Engineer: How does a binder grip a surface where greasy side chains lie among arginines and exposed backbone? The target is an ATP-binding cassette domain-containing protein from Alphaproteobacteria, and the binder is a nanobody, numbered sequentially rather than by an antibody scheme.

Target: MSTQQGFAGIGQSDRTAPTPLLPVSLENVCFGVNGADLLHDVSLTIGPGNRTVIMGPNGAGKSLLLRLMQGLISPTRGKLTWRRDWNSRQGTQGGTPGSATGGMPSGAPPVSIVLQRPVLLRRSVAANLTHALRVLRVPRAERAARLEELLTLGNLQDRRDQPARSLSGGEQQRLATVRALAASPEMLLLDEPTASLDPQATHAIEGLIQSSHERGTKIVMVTHDMGQAKRIADEVVFVSQGRIAEFTPAETFFTQPQSEEARAYLSGQLVI

Starting binder: EVQLVESGGGLVQAGGSLRLSCVASGIDLSDVGNAWYRQPPGNERDWVATIIDKSIYYADSVKGRFTVSRDNAKNTLYLQMNSLEPEDTATYYCWDQSFPIWGQGTLVTVSS

This is the structural model for those sequences.
Amino acid sequence: MSTQQGFAGIGQSDRTAPTPLLPVSLENVCFGVNGADLLHDVSLTIGPGNRTVIMGPNGAGKSLLLRLMQGLISPTRGKLTWRRDWNSRQGTQGGTPGSATGGMPSGAPPVSIVLQRPVLLRRSVAANLTHALRVLRVPRAERAARLEELLTLGNLQDRRDQPARSLSGGEQQRLATVRALAASPEMLLLDEPTASLDPQATHAIEGLIQSSHERGTKIVMVTHDMGQAKRIADEVVFVSQGRIAEFTPAETFFTQPQSEEARAYLSGQLVI
Amino acid sequence: EVQLVESGGGLVQAGGSLRLSCVASGIDLSDVGNAWYRQPPGNERDWVATIIDKSIYYADSVKGRFTVSRDNAKNTLYLQMNSLEPEDTATYYCWDQSFPIWGQGTLVTVSS
């Protein structure tokens, strides 16, 4: 099945879909704990199409931005608004893009995430992917073909019966990434997905990201890796001390950064 | 076999307390973020609280009354609910960031 009808849930997003998910807008968003703000007056609009990379020093608020977009936390002040209100009243709607929730809180929202450390079921590689297909409610008759497609996508065919947690770190991350892509999400969030990986494994994950982007998935990635950012980013959001210091096209960011914080960061200076 | 199972719901009088449990199987809760959500009757699902890394976050409507904790040895997420109000009546759902995964829910009814 090299045609991609079997991959319809992966990279095929053009059926009679509801209103597009994006843009998502943050308007004067603050987030704090015990009266101390960790994000300060953040205004940001993330649109479809471009691959957005979020950069900045550790502790600057990058992961908090991803958590807000994931619906894992809500602003303490300001507001976060999606074009398609899938996350109304601070809840998440279950399911994948183009699937019905059925009124049951099951399935994933149209936003998927890849974490720095992959989280895998205590089962085989194949079982991890089959679980995702069950959550997506892929008809039982189609699951074997879809499983083969996902195994091929992650180059994991020879590992199908191996316990997932016995894979190398790079293989585990490929599995988690392929599993996240099984839903054909409208947006893929990546939180330092290659921070612990060697260069070869890093490029494999970047290939999955690029392939997903070419099929219409919006990419938003947090990374500290300058080379990776240059390879992936169409635009950069630079976060410093809980504020957006700069949001510019990638070429501008890397050649003519507009903020003092970005200039310091790119020169290798410590940025707080 | 991968699942989140909530328990501890029931009928309670206003001002009372309940502790909800969410037992995970097939995954380790401690590796990622976990959350509680609730769906009041006839309404959309609302975020209640999240525990991720060493941080705990609460919705304003429950802050000071509800406490999230996690027992990694039992692979269980808890929601301690104190000073319950009729507005807390809802089906409560456990959530794990991994896939994500939702539980099936446990009903809490707070009578006045």

Analyst: It has to cover nonpolar patches without leaving buried polar groups unpaired. Every structure here is predicted, and every effect comes from comparing computed interfaces, not from measurement.

Engineer: Binder Phe99, in CDR3, rests against target Leu121, His131 and Arg179. Does F99L weaken binding?

Analyst: No, predicted binding is about equivalent, so the starting design remains the reference, our best so far. Leu99 keeps target His131 and Arg179 but loses Leu121, suggesting that a fairly large aliphatic group can stand in for the ring.

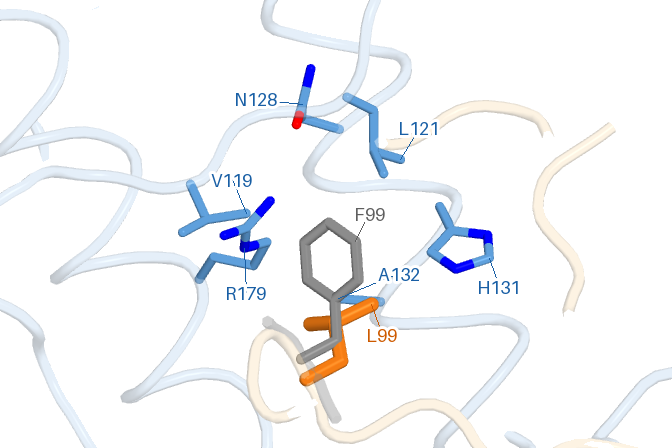
F99L, with the old side chain gray and the new orange, near target Leu121, His131 and Arg179 in blue. Throughout, dashed lines are the polar contacts of just the one model drawn; the text counts only contacts that most of the models share.

Engineer: In CDR2, binder Thr50 touches target Leu72 and hydrogen-bonds to its backbone, while binder Ile52 meets target Arg67. Should T50D with I52L keep, gain or lose binding?

Analyst: It is expected to lose a great deal, and no reliable pose emerges. Aspartate may sit poorly against backbone, but this design cannot separate the replacements.

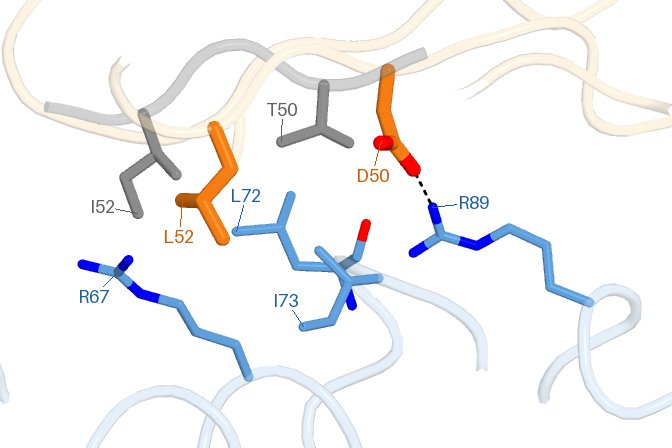
T50D and I52L near target Arg67, Leu72 and Ile73.

Engineer: Binder Tyr57 covers target Phe31, Val33 and Ile73 and hydrogen-bonds to Arg67. Binder Phe99 has its original contacts, and Pro100 touches target Pro109. Would Y57R, F99M and P100V together bind any differently?

Analyst: Yes, far more weakly in the prediction, with no dependable placement. Putting charge on tyrosine's nonpolar patch is a plausible cause, though the other replacements may contribute.

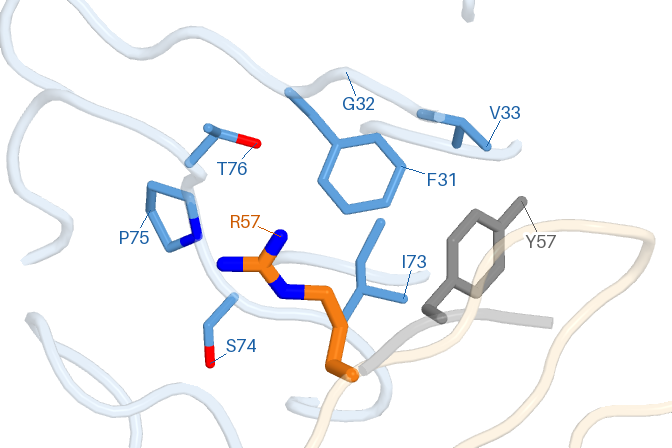
Y57R near target Phe31, Val33 and Ile73.

Engineer: Binder Gln97, in CDR3, hydrogen-bonds to target Gln70 and touches Leu115. Is Q97E a weaker binder?

Analyst: It is predicted to be stronger, in fact, and becomes the reference. Glu97 forms a salt bridge with target Arg67, makes a backbone hydrogen bond with Gln70, and lies against Leu72 and Leu115. Adding a complementary charge at nearly unchanged size probably explains the gain.

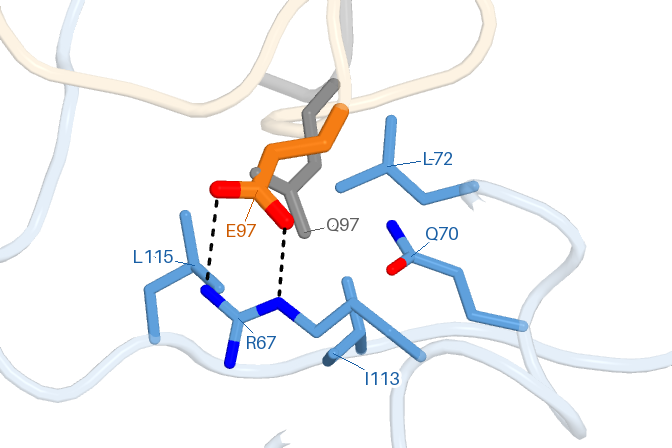
Q97E near target Arg67, Gln70, Leu72 and Leu115.

Engineer: Binder Asp31, in CDR1, grazes target Arg117, Glu97 holds that salt bridge, and Phe99 meets target Leu121, His131 and Arg179. Do D31Y, E97R and F99W together keep, gain or lose binding?

Analyst: A large loss is predicted, without a trustworthy pose. Arg97 could repel target Arg67, although the added aromatic bulk might also matter.

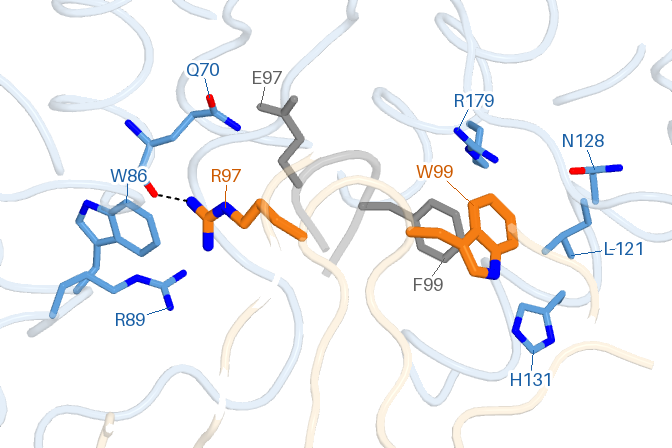
E97R and F99W near target Gln70, Leu121, His131 and Arg179.

Engineer: Binder Gly26, in CDR1, skims target Leu121 and Arg122. Binder Ser98 and Pro100 touch target Val119 and Pro109, respectively. Would G26A, S98A and P100Q change binding?

Analyst: Yes, modelled binding strengthens, and all three enter the reference. Ala26 makes only glancing contact, Ala98 keeps target Val119, and Gln100 hydrogen-bonds to the backbone of target Val111 and Ile113. Those bonds, which proline's ring cannot offer, may help, but no replacement is isolated.

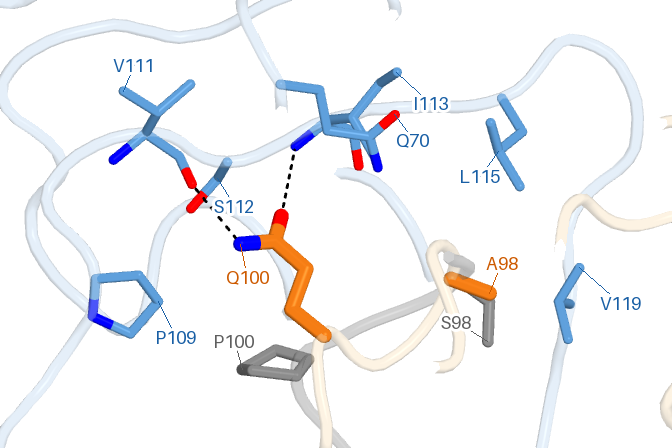
S98A and P100Q near target Val111, Ile113 and Val119.

Engineer: Binder Asp28, in CDR1, forms a salt bridge with target Arg122, and Phe99 now contacts target Val119, Leu120, Leu121 and Arg179. Do D28W and F99V weaken binding?

Analyst: Yes, greatly, by prediction. Trp28 leans on target Arg122 without pairing charges, and Val99 scarcely reaches target Leu121 and Arg179. Either loss could be responsible, despite a new backbone bond between binder Ala26 and target Arg122.

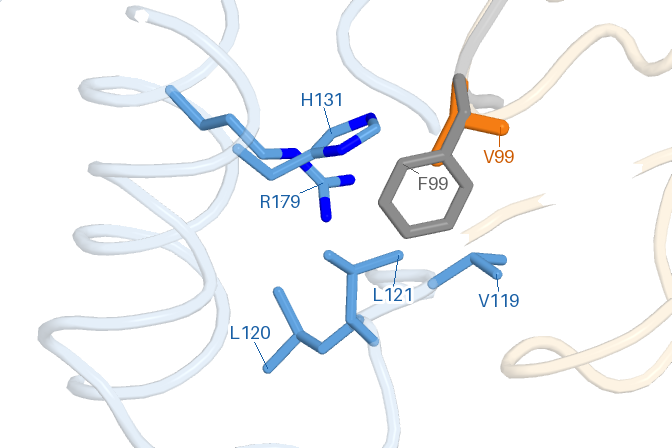
F99V near target Val119, Leu121 and Arg179.

Engineer: In the reference, binder Ile52 touches target Leu72. Should I52L alone keep, gain or lose binding?

Analyst: It is expected to gain, and is carried forward. Leu52 meets both target Arg67 and Leu72, perhaps because its branching fits better. This points to T50D as the likelier problem in their earlier pairing.

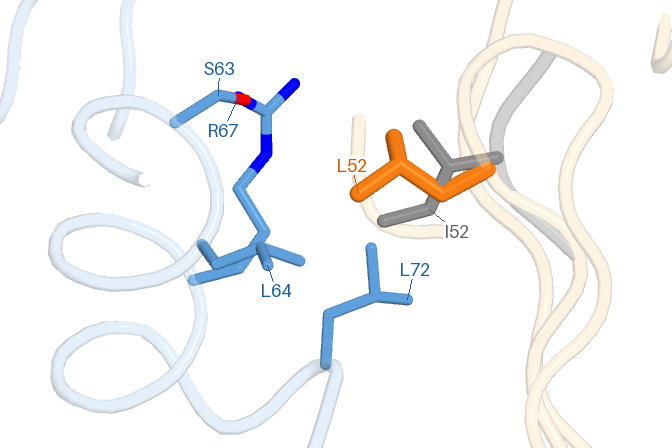
I52L near target Arg67 and Leu72.

Engineer: Binder Ala26 shares a backbone hydrogen bond with target Arg122, and Asn34, also in CDR1, brushes target Leu72. Would A26G with N34L bind differently?

Analyst: Yes, more strongly as computed, making this the reference. Gly26 loses that bond, Leu34 still only brushes target Leu72, and binder Gln100 gains a hydrogen bond to target Gln70. The contacts do not clearly explain the improvement.

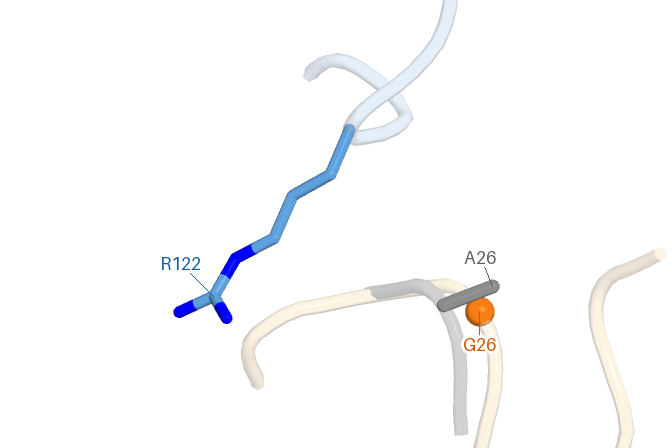
A26G near target Arg122.

Engineer: Binder Gln100 hydrogen-bonds to target Gln70 and the Val111 backbone. Does Q100H make a weaker binder?

Analyst: Yes, it is predicted to be weaker. His100 rests on target Pro109 with neither bond, and binder Trp102 loses target Pro105. The rigid ring probably cannot place its polar atoms where the flexible glutamine does.

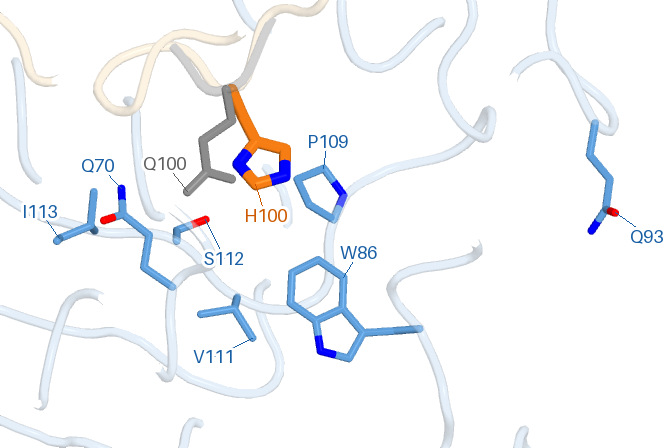
Q100H near target Gln70, Pro109 and Val111.

Engineer: Binder Leu52 touches target Arg67 and Leu72, binder Glu97 pairs with that arginine, and Gln100 has those same bonds. Do L52I, E97N and Q100P together keep, gain or lose binding?

Analyst: The expected loss is large. Ile52 retains both contacts, but Asn97 bonds to target Gln70 without the salt bridge, and Pro100 loses its hydrogen bonds. Binder Asp53 picks up target Arg67, apparently without compensating. All three replacements may contribute.

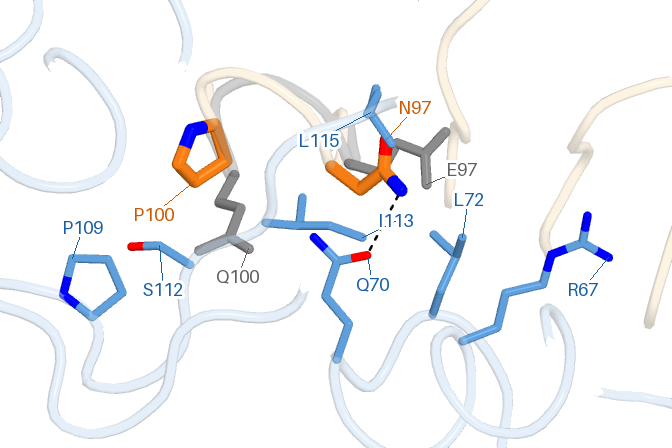
E97N and Q100P near target Arg67, Gln70 and Pro109.

Engineer: Binder Thr50 hydrogen-bonds to the target Leu72 backbone and nestles against Leu72 and Ile73. Would T50Q alter binding?

Analyst: Yes, predicted binding is far weaker, with no convincing pose. Both glutamine and aspartate lack threonine's hydroxyl and methyl, so its compact combination of bonding and packing seems important.

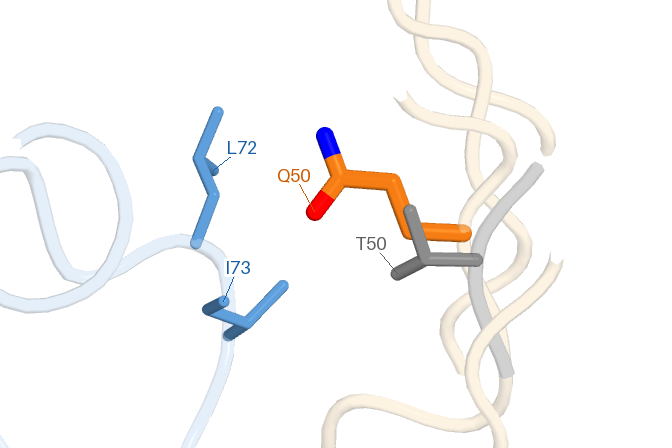
T50Q near target Leu72 and Ile73.

Engineer: Binder Leu52 lies against target Arg67 and Leu72. Does L52N weaken binding?

Analyst: Yes, modelled binding weakens. Asn52 makes no lasting contact, probably because an amide poorly replaces hydrocarbon against leucine and arginine's aliphatic stem.

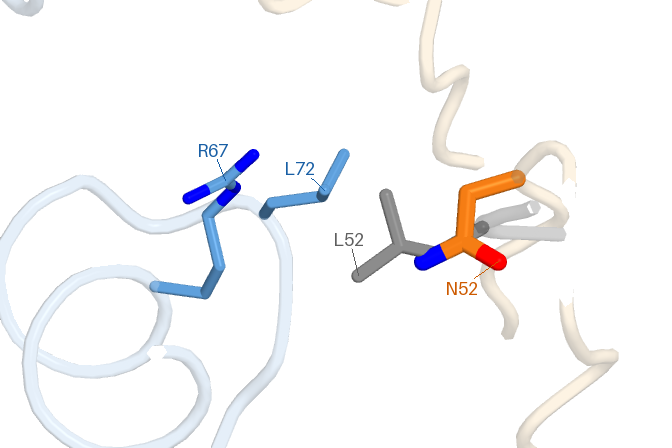
L52N near target Arg67 and Leu72.

Engineer: Binder Ile101, in CDR3, has no consistent target contact. Should I101K keep, gain or lose binding?

Analyst: It is expected to keep it, and the reference stands. Lys101 also finds no steady partner, which may explain the tolerance. Binder Gln100 loses its bond to target Gln70, hinting that this bond is dispensable.

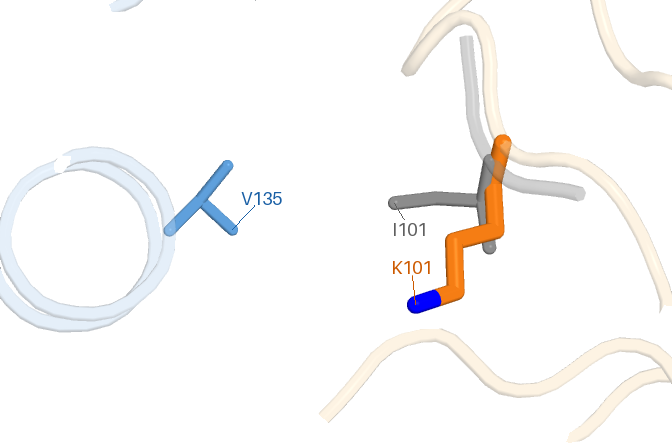
I101K near target Val135.

Engineer: Which design is best overall?

Analyst: The one carrying N34L, I52L, Q97E, S98A and P100Q, with Gly26 restored. Its interface is confidently modelled, and its predicted binding is far better than the starting design's.

Final binder: EVQLVESGGGLVQAGGSLRLSCVASGIDLSDVGLAWYRQPPGNERDWVATILDKSIYYADSVKGRFTVSRDNAKNTLYLQMNSLEPEDTATYYCWDEAFQIWGQGTLVTVSS

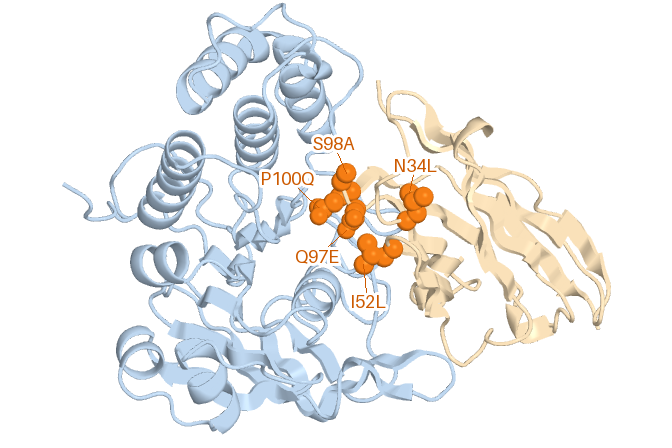
The final complex, with the target pale blue, the binder pale orange and side chains that differ from the start as orange spheres.

Engineer: What does this target want from a binder?

Analyst: The predictions favor well-placed polar groups amid nonpolar packing. The binder's polar anchors are Glu97 opposite target Arg67, compact Thr50 at the target Leu72 backbone, and Gln100 reaching the target Val111 backbone.

For packing, they favor leucine at binder position 52, and phenylalanine or leucine at 99. Binder Tyr57 on the nonpolar patch and Asp28 opposite target Arg122 look worth keeping, as do binder Leu34 and Ala98, though none is changed alone. Binder position 101 tolerates lysine.

They argue against glutamine at 50, asparagine at 52 and histidine at 100. Less certainly, because the evidence comes from combined replacements, they disfavor aspartate at 50, arginine at 57, valine at 99 and removing the negative charge at 97.